Notes on a nanobody against the RNA-binding protein KhpA

Only one aromatic side chain lies in the site studied here: a tyrosine on a helix near the start of the target's chain, with leucine and isoleucine close by and a glutamate a short way off. It can offer a flat ring to greasy neighbours and a hydroxyl to polar ones. The target is KhpA, an RNA-binding protein from an unclassified member of the Elusimicrobiota, and the sequence used may be one domain of it.

Target sequence: MKELVEYIVKSLVDNSKEVNISIDDSEIGKVIKIKVDDSDKGRIIGKQGKIIKAIRQVVAAAATKKNEKYRVEVLE

The binder is a nanobody, a single antibody domain that makes contact mainly through three loops, CDR1, CDR2 and CDR3.

Starting nanobody sequence: QVQLQESGGGLVQAGGSLRLSCVASGRTDGLKVMVWFRQAPGKERKFVAAIVGGRTYYAESVKGRFTISRDNAKNTVHLQMNSLKPEDTAVYYCHSLSSEVSEAYWGKGTQVTVSS

Structure prediction before any mutation:
Amino acid sequence: MKELVEYIVKSLVDNSKEVNISIDDSEIGKVIKIKVDDSDKGRIIGKQGKIIKAIRQVVAAAATKKNEKYRVEVLE
Amino acid sequence: QVQLQESGGGLVQAGGSLRLSCVASGRTDGLKVMVWFRQAPGKERKFVAAIVGGRTYYAESVKGRFTISRDNAKNTVHLQMNSLKPEDTAVYYCHSLSSEVSEAYWGKGTQVTVSS
Repeated sequence: MKELVEYIVKSLVDNSKEVNISIDDSEIGKVIKIKVDDSDKGRIIGKQGKIIKAIRQVVAAAATKKNEKYRVEVLE
Repeated sequence: QVQLQESGGGLVQAGGSLRLSCVASGRTDGLKVMVWFRQAPGKERKFVAAIVGGRTYYAESVKGRFTISRDNAKNTVHLQMNSLKPEDTAVYYCHSLSSEVSEAYWGKGTQVTVSS
């Protein structure tokens, strides 16, 4: 999961060296935290959130456990 | 702006092979991420494989049996599916993300049916 999200995000941004992906556990599932350079946040969100929505769809479909839920956050 | 068209689906016996194609048309110069998904009847859409730049990633259930590849000259992504199993039966969808226009695209899907 982490590697897949990392490759996707790195392909979408200008500053690939600033990309950091972490996955934290919570009581109700996992949280994928995307850190990018401030100048790249718009590229990850996309017009009307269309890129971040697509990333969320990829993550949801890539979940290996039937009831495992992932949240995706773009860090400030 | 971008249209994705899948082809190559059909009916095949277990153990057989199929090759899916996804042709991108329109403004294809920003399509850096190409993904195959599949959806079995009554199930959630599942990840199959991705090609991002020159790197590939596979769902564990298809690793070693499926190969994703890209022909940039033809704006085409392929999914070679070998050693097919009945559980591979699904509609297969092509999906892409474009950073240039900040858009995501879905194809209409192609049916794959694997009989036992």

Residues are numbered sequentially along each chain, so the nanobody numbers do not follow the usual antibody schemes. Structures and binding effects alike were computed, not measured, and either could be wrong.

The tyrosine is Tyr7 of the target. In the starting model, Arg55 of the nanobody's CDR2 lay against it, Val52 touched both Tyr7 and Ile8, and Tyr57 rested on Leu4. From CDR1, Val33 met Ile8 and Lys32 met Ser11. The framework residues Phe37 and Phe47 covered Val58, Leu4, Ala61 and Ala62, and Phe47 also shared a backbone hydrogen bond with Ala61. CDR3 reached the other side of the site: Leu97 sat among Leu12, Ile51 and Ala54, Ser99 touched Leu12, Ser102 lay on the loop at Gly46 and Lys47, and Glu103 formed a salt bridge with Lys50. In each round below, a change was compared with the parent sequence, meaning the best design so far.

Round 1 put proline in place of Ser102, in CDR3. The variant was a poorer predicted binder, and the parent sequence stayed as it was. Ser102 had rested on the target's Gly46 and Lys47, whereas the model could not place the proline with any confidence. Proline's rigid ring restricts the backbone, which may not have suited this part of the loop.

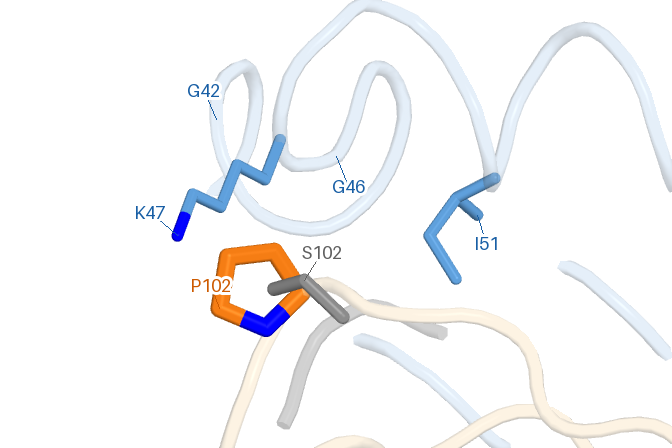
Proline in place of Ser102, with the old side chain in gray, the new one in orange and target residues Gly42, Gly46, Lys47 and Ile51 in blue. Only one of the repeated predictions is pictured each time, with dashes for its possible hydrogen bonds; the text counts only contacts that most of the models share.

Round 2 put tryptophan in place of Leu97, also in CDR3. It scored far below the parent sequence and was dropped. The leucine had nestled against Leu12, Ile51 and Ala54 of the target, and the tryptophan had no reliable position there. A likely reason is size: the much larger side chain may not have fitted where leucine did.

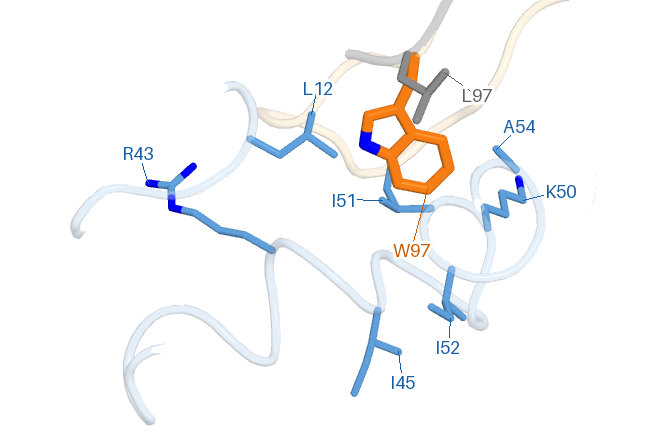
Tryptophan in place of Leu97, laid onto the earlier design's pose, near target residues Leu12, Ile51 and Ala54.

Round 3 put phenylalanine in place of Tyr57, in CDR2. This was a better predicted binder, and it became the new parent sequence. The tyrosine had touched only Leu4 of the target, while the phenylalanine met Glu3, Leu4 and Tyr7. Nearby, the nanobody's Arg55 gained a salt bridge with Glu3. Losing a polar hydroxyl probably suited a largely greasy contact.

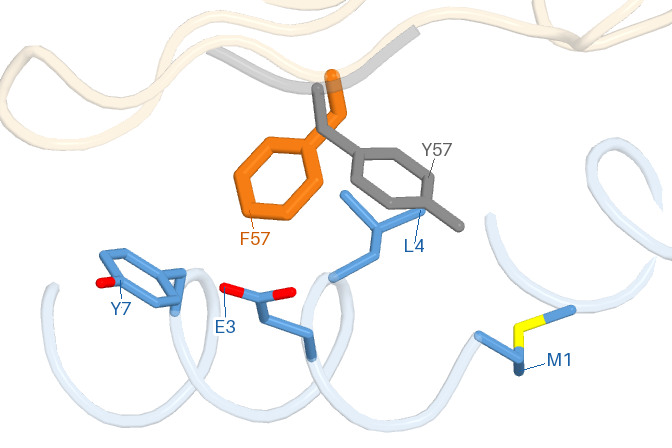
Phenylalanine in place of Tyr57, near target residues Glu3, Leu4 and Tyr7.

Round 4 put phenylalanine in place of Val52, in CDR2. The change was predicted to be very harmful, so the parent sequence was kept. Val52 had been in contact with the target's Tyr7 and Ile8, and its replacement could not be positioned confidently. The extra bulk of the ring was probably too much for the space that valine had filled.

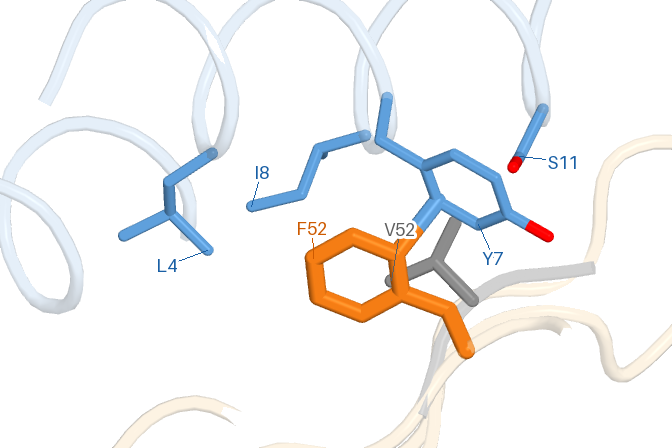
Phenylalanine in place of Val52, near target residues Leu4, Tyr7, Ile8 and Ser11.

Round 5 put lysine in place of Glu103, in CDR3. A predicted loss followed, and the change was not kept. The glutamate had formed a salt bridge with Lys50 of the target; the lysine made only a faint contact with Ile51. Arg55 picked up a hydrogen bond to Tyr7, which evidently did not make up for this. Swapping an attraction between opposite charges for two like charges is the probable cause.

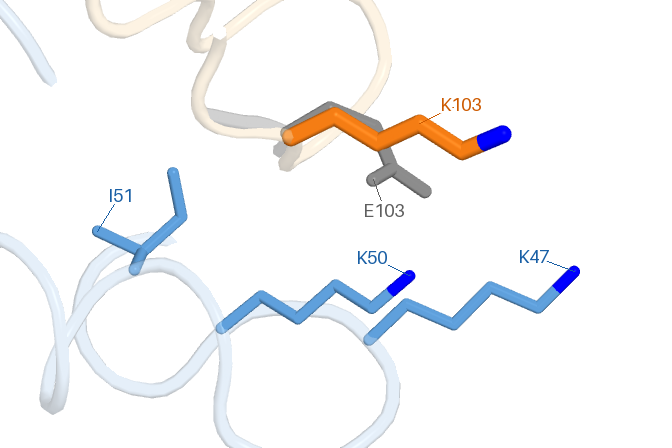
Lysine in place of Glu103, near target residues Lys47, Lys50 and Ile51.

Round 6 put tryptophan in place of Phe57, the CDR2 residue introduced in round 3. The change was predicted to be harmless, scoring about level with the parent sequence, which was retained. Both side chains met Glu3, Leu4 and Tyr7 of the target, and the variant also showed a hydrogen bond from Arg55 to Tyr7. The position seems to accept either large aromatic ring.

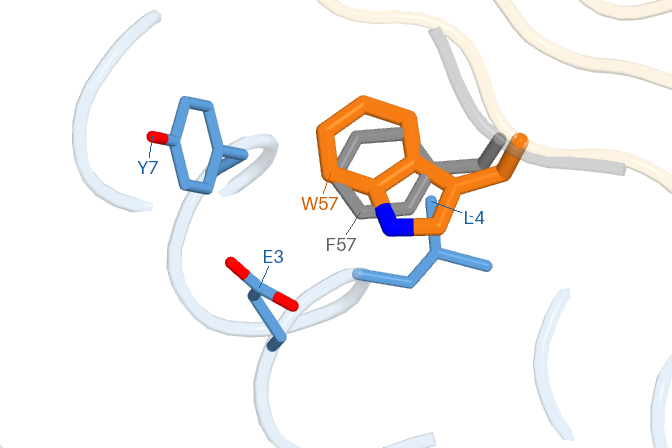
Tryptophan in place of Phe57, near target residues Glu3, Leu4 and Tyr7.

Round 7 made two changes together: glutamine in place of Val52, in CDR2, and aspartate in place of Ser102, in CDR3. The pair scored far below the parent sequence and went no further. Val52 had touched the target's Tyr7 and Ile8, and Ser102 had touched Gly46; neither new side chain was placed with confidence. Polar glutamine probably suited the greasy spot poorly, but the round cannot divide the loss between the two changes.

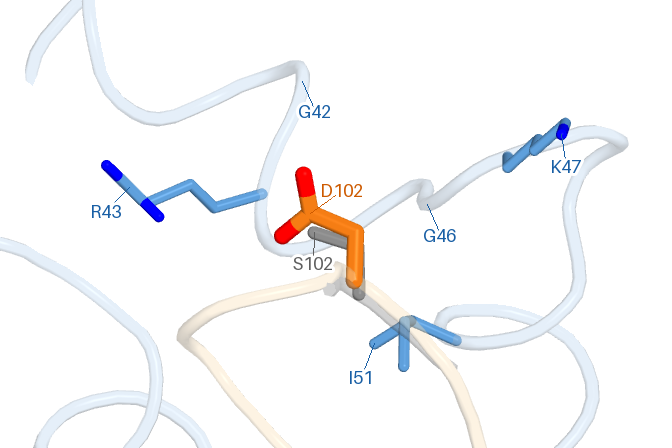
Aspartate in place of Ser102, near target residues Gly42, Arg43, Gly46, Lys47 and Ile51.

Round 8 also paired two changes, both in CDR3: threonine in place of Leu97 and glutamine in place of Ser98. Together they made a much poorer predicted binder, and the parent sequence stood. Leu97 had been packed against Leu12 and Ala54 of the target, while Ser98 had only grazed Leu12 and Ile51. Neither replacement had a dependable position. Threonine is smaller and more polar than leucine, which may have contributed, though the two effects cannot be separated here.

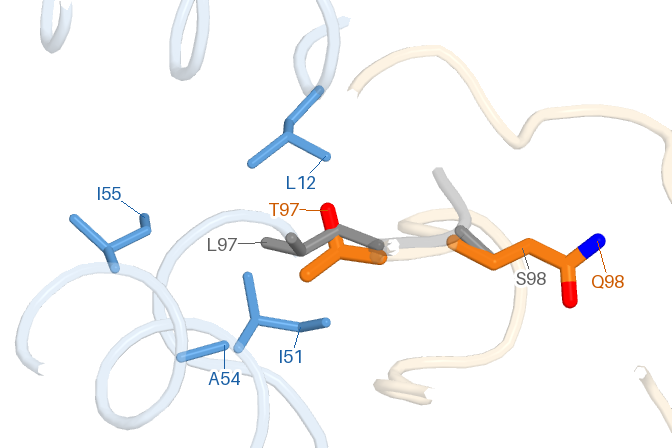
Threonine in place of Leu97 and glutamine in place of Ser98, near target residues Leu12, Ile51, Ala54 and Ile55.

Round 9 put leucine in place of Phe57, in CDR2. It was a poorer predicted binder than the parent sequence, and the phenylalanine stayed. Leucine still met the target's Glu3, Leu4 and Tyr7, but Arg55 lost its salt bridge with Glu3 and Phe47 its contact with Ala61. The side chains of Ser99 and Ser102 gained hydrogen bonds to the backbone of Leu12 and Lys47, without rescuing the score. Leucine is greasy but has no aromatic ring, and that may be what was missed.

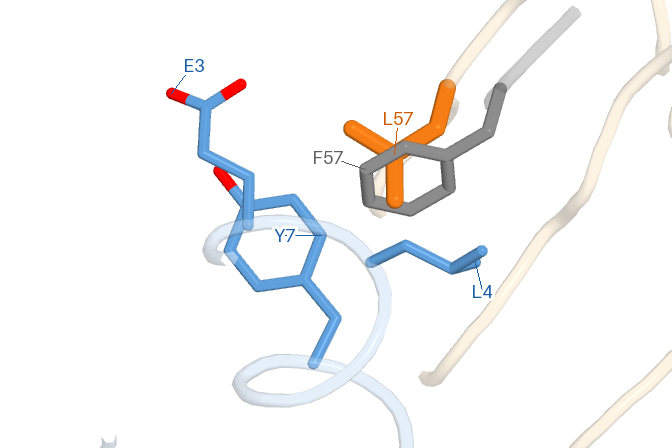
Leucine in place of Phe57, near target residues Glu3, Leu4 and Tyr7.

Round 10 put serine in place of Leu97, in CDR3. This single change brought a large predicted loss and was set aside. The leucine's contacts with Leu12 and Ala54 of the target gave way to a side chain with no clear position. Serine is small and polar, so it probably could not replace the greasy contact.

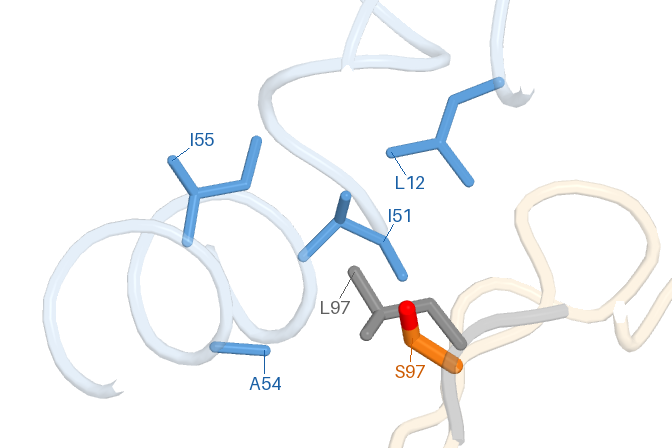
Serine in place of Leu97, near target residues Leu12, Ile51, Ala54 and Ile55.

Round 11 put phenylalanine in place of Arg55, in CDR2. The variant scored below the parent sequence, so the arginine remained. Arg55 had both lain against the target's Tyr7 and formed a salt bridge with Glu3. Phenylalanine kept the first contact but, having no charge, could not keep the second, which probably accounts for the loss.

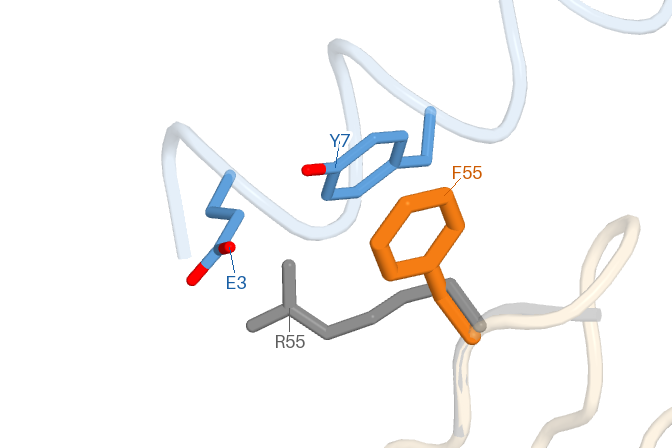
Phenylalanine in place of Arg55, near target residues Glu3 and Tyr7.

Round 12 put leucine in place of Ser102, in CDR3. The change was predicted to be helpful, and the leucine was carried forward in a new parent sequence. Serine had touched Gly46 of the target; leucine lay against Arg43 instead. Its larger, greasier side chain may have covered more of the target's surface there, including the carbon chain of the arginine.

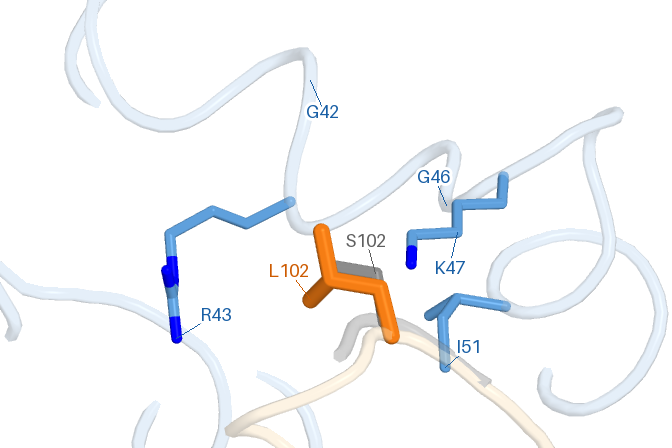
Leucine in place of Ser102, near target residues Gly42, Arg43, Gly46, Lys47 and Ile51.

Round 13 put tryptophan in place of Ala50, in CDR2. It was a far poorer predicted binder and was rejected. Ala50 had only skimmed Leu4 of the target, and the tryptophan did gain contact with Leu4 and Ile8. Meanwhile Phe47 lost its own contact with Leu4 and its backbone hydrogen bond with Ala61. The bulky newcomer probably disturbed an arrangement that was worth more than the contacts it added.

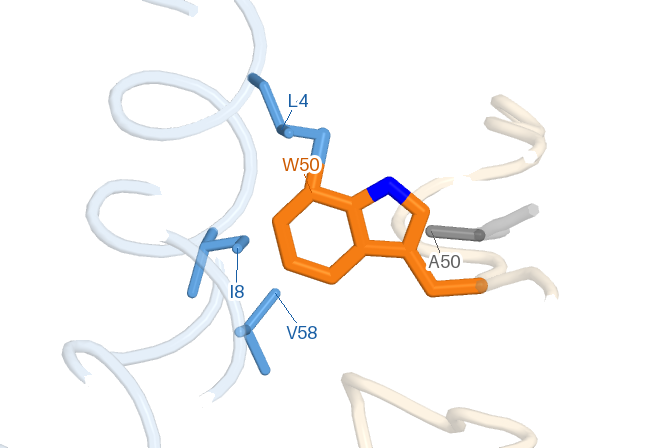
Tryptophan in place of Ala50, near target residues Leu4, Ile8 and Val58.

Round 14 made two changes together: glutamate in place of Gly54, in CDR2, and glutamate in place of Val101, in CDR3. The pair gave a predicted gain, and both were carried into the new parent sequence. The contacts do not explain it: position 54 had no steady contact with the target before or after, and position 101 only brushed Lys47 in both cases. Added negative charge facing a site with several lysines may have helped, but nothing shows which glutamate mattered.

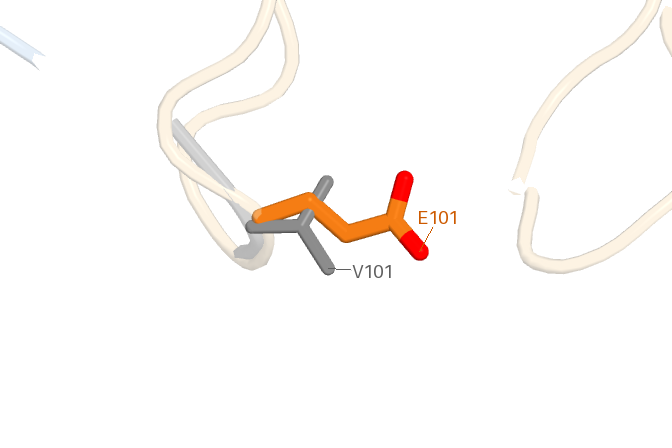
Glutamate in place of Val101, with no target residue close enough to be drawn.

Round 15 put methionine in place of Arg55, in CDR2. The result was a large predicted loss, and the arginine was kept. In the parent sequence, Arg55 held a salt bridge with Glu3 of the target, a hydrogen bond to Tyr7 and a packing contact with that same ring. Methionine retained only the packing. An uncharged side chain cannot pair with Glu3, the same shortcoming that phenylalanine had here.

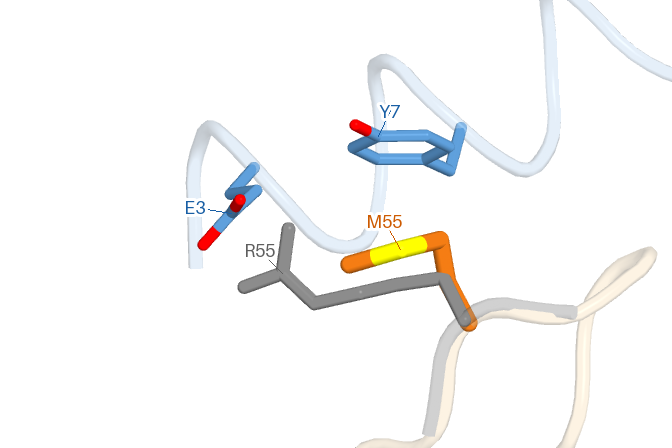
Methionine in place of Arg55, near target residues Glu3 and Tyr7.

Round 16 put isoleucine in place of Ser98, in CDR3. It scored far below the parent sequence, which was left unchanged. Serine had lightly touched the target's Leu12 and Ile51, and isoleucine kept only the slight touch on Ile51. So small a difference in contacts does not account for so large a loss.

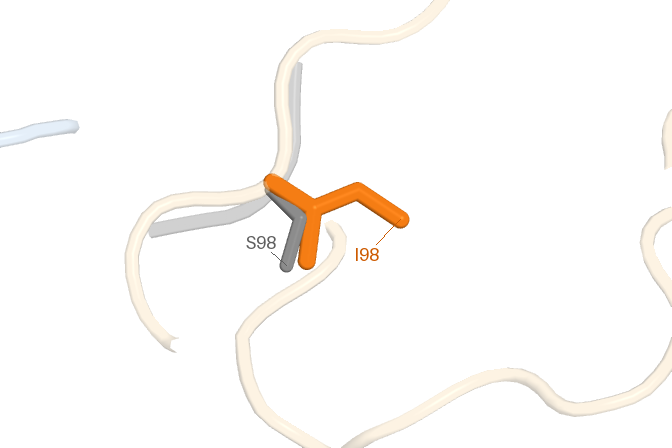
Isoleucine in place of Ser98, with no target residue close enough to be drawn.

The best design overall was therefore the parent sequence from round 14, which carries phenylalanine at 57, leucine at 102 and glutamate at 54 and 101. It was a far better predicted binder than the starting nanobody, though its modelled interface is only moderately confident.

Final nanobody sequence: QVQLQESGGGLVQAGGSLRLSCVASGRTDGLKVMVWFRQAPGKERKFVAAIVGERTFYAESVKGRFTISRDNAKNTVHLQMNSLKPEDTAVYYCHSLSSEELEAYWGKGTQVTVSS

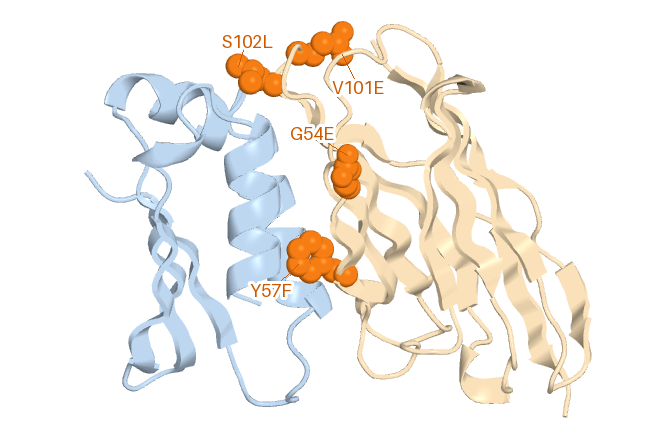
The whole final complex, with the target in pale blue, the binder in pale orange and the side chains that differ from the start as orange spheres.

What, then, does this target seem to want from a binder? Around Tyr7, the predictions favor a large aromatic side chain at position 57, where phenylalanine and tryptophan scored about equally and leucine fell behind. They favor arginine at 55, which can rest on Tyr7 while pairing with Glu3; uncharged replacements kept only the packing. At 52, which faces Tyr7 and Ile8, valine is the safest choice: phenylalanine did much worse, and glutamine was tried only alongside another change. Position 50 is best kept small, since tryptophan there came with lost contacts at Phe47.

On the CDR3 side, position 97 calls for a greasy side chain of leucine's size against Leu12 and Ile51. Tryptophan and serine each failed badly in the predictions, as did threonine in a paired change. Position 102 favors leucine, near Arg43 and Gly46, over serine, while proline is best avoided and aspartate was never tested alone. Position 103 should stay negative to pair with Lys50. Serine at 98 is worth keeping, although the contacts do not say why. The glutamates at 54 and 101 are favored only as a pair.

Val33, Phe37 and Phe47 supply further greasy contacts to Ile8, Val58, Leu4, Ala61 and Ala62, but none of them was varied, so their importance is inferred from the model alone. In short, the predictions favor well-fitted greasy side chains over the hydrophobic helices, with opposite charges placed at Glu3 and Lys50, and they warn against added bulk in the snug positions and against giving up either charge pair.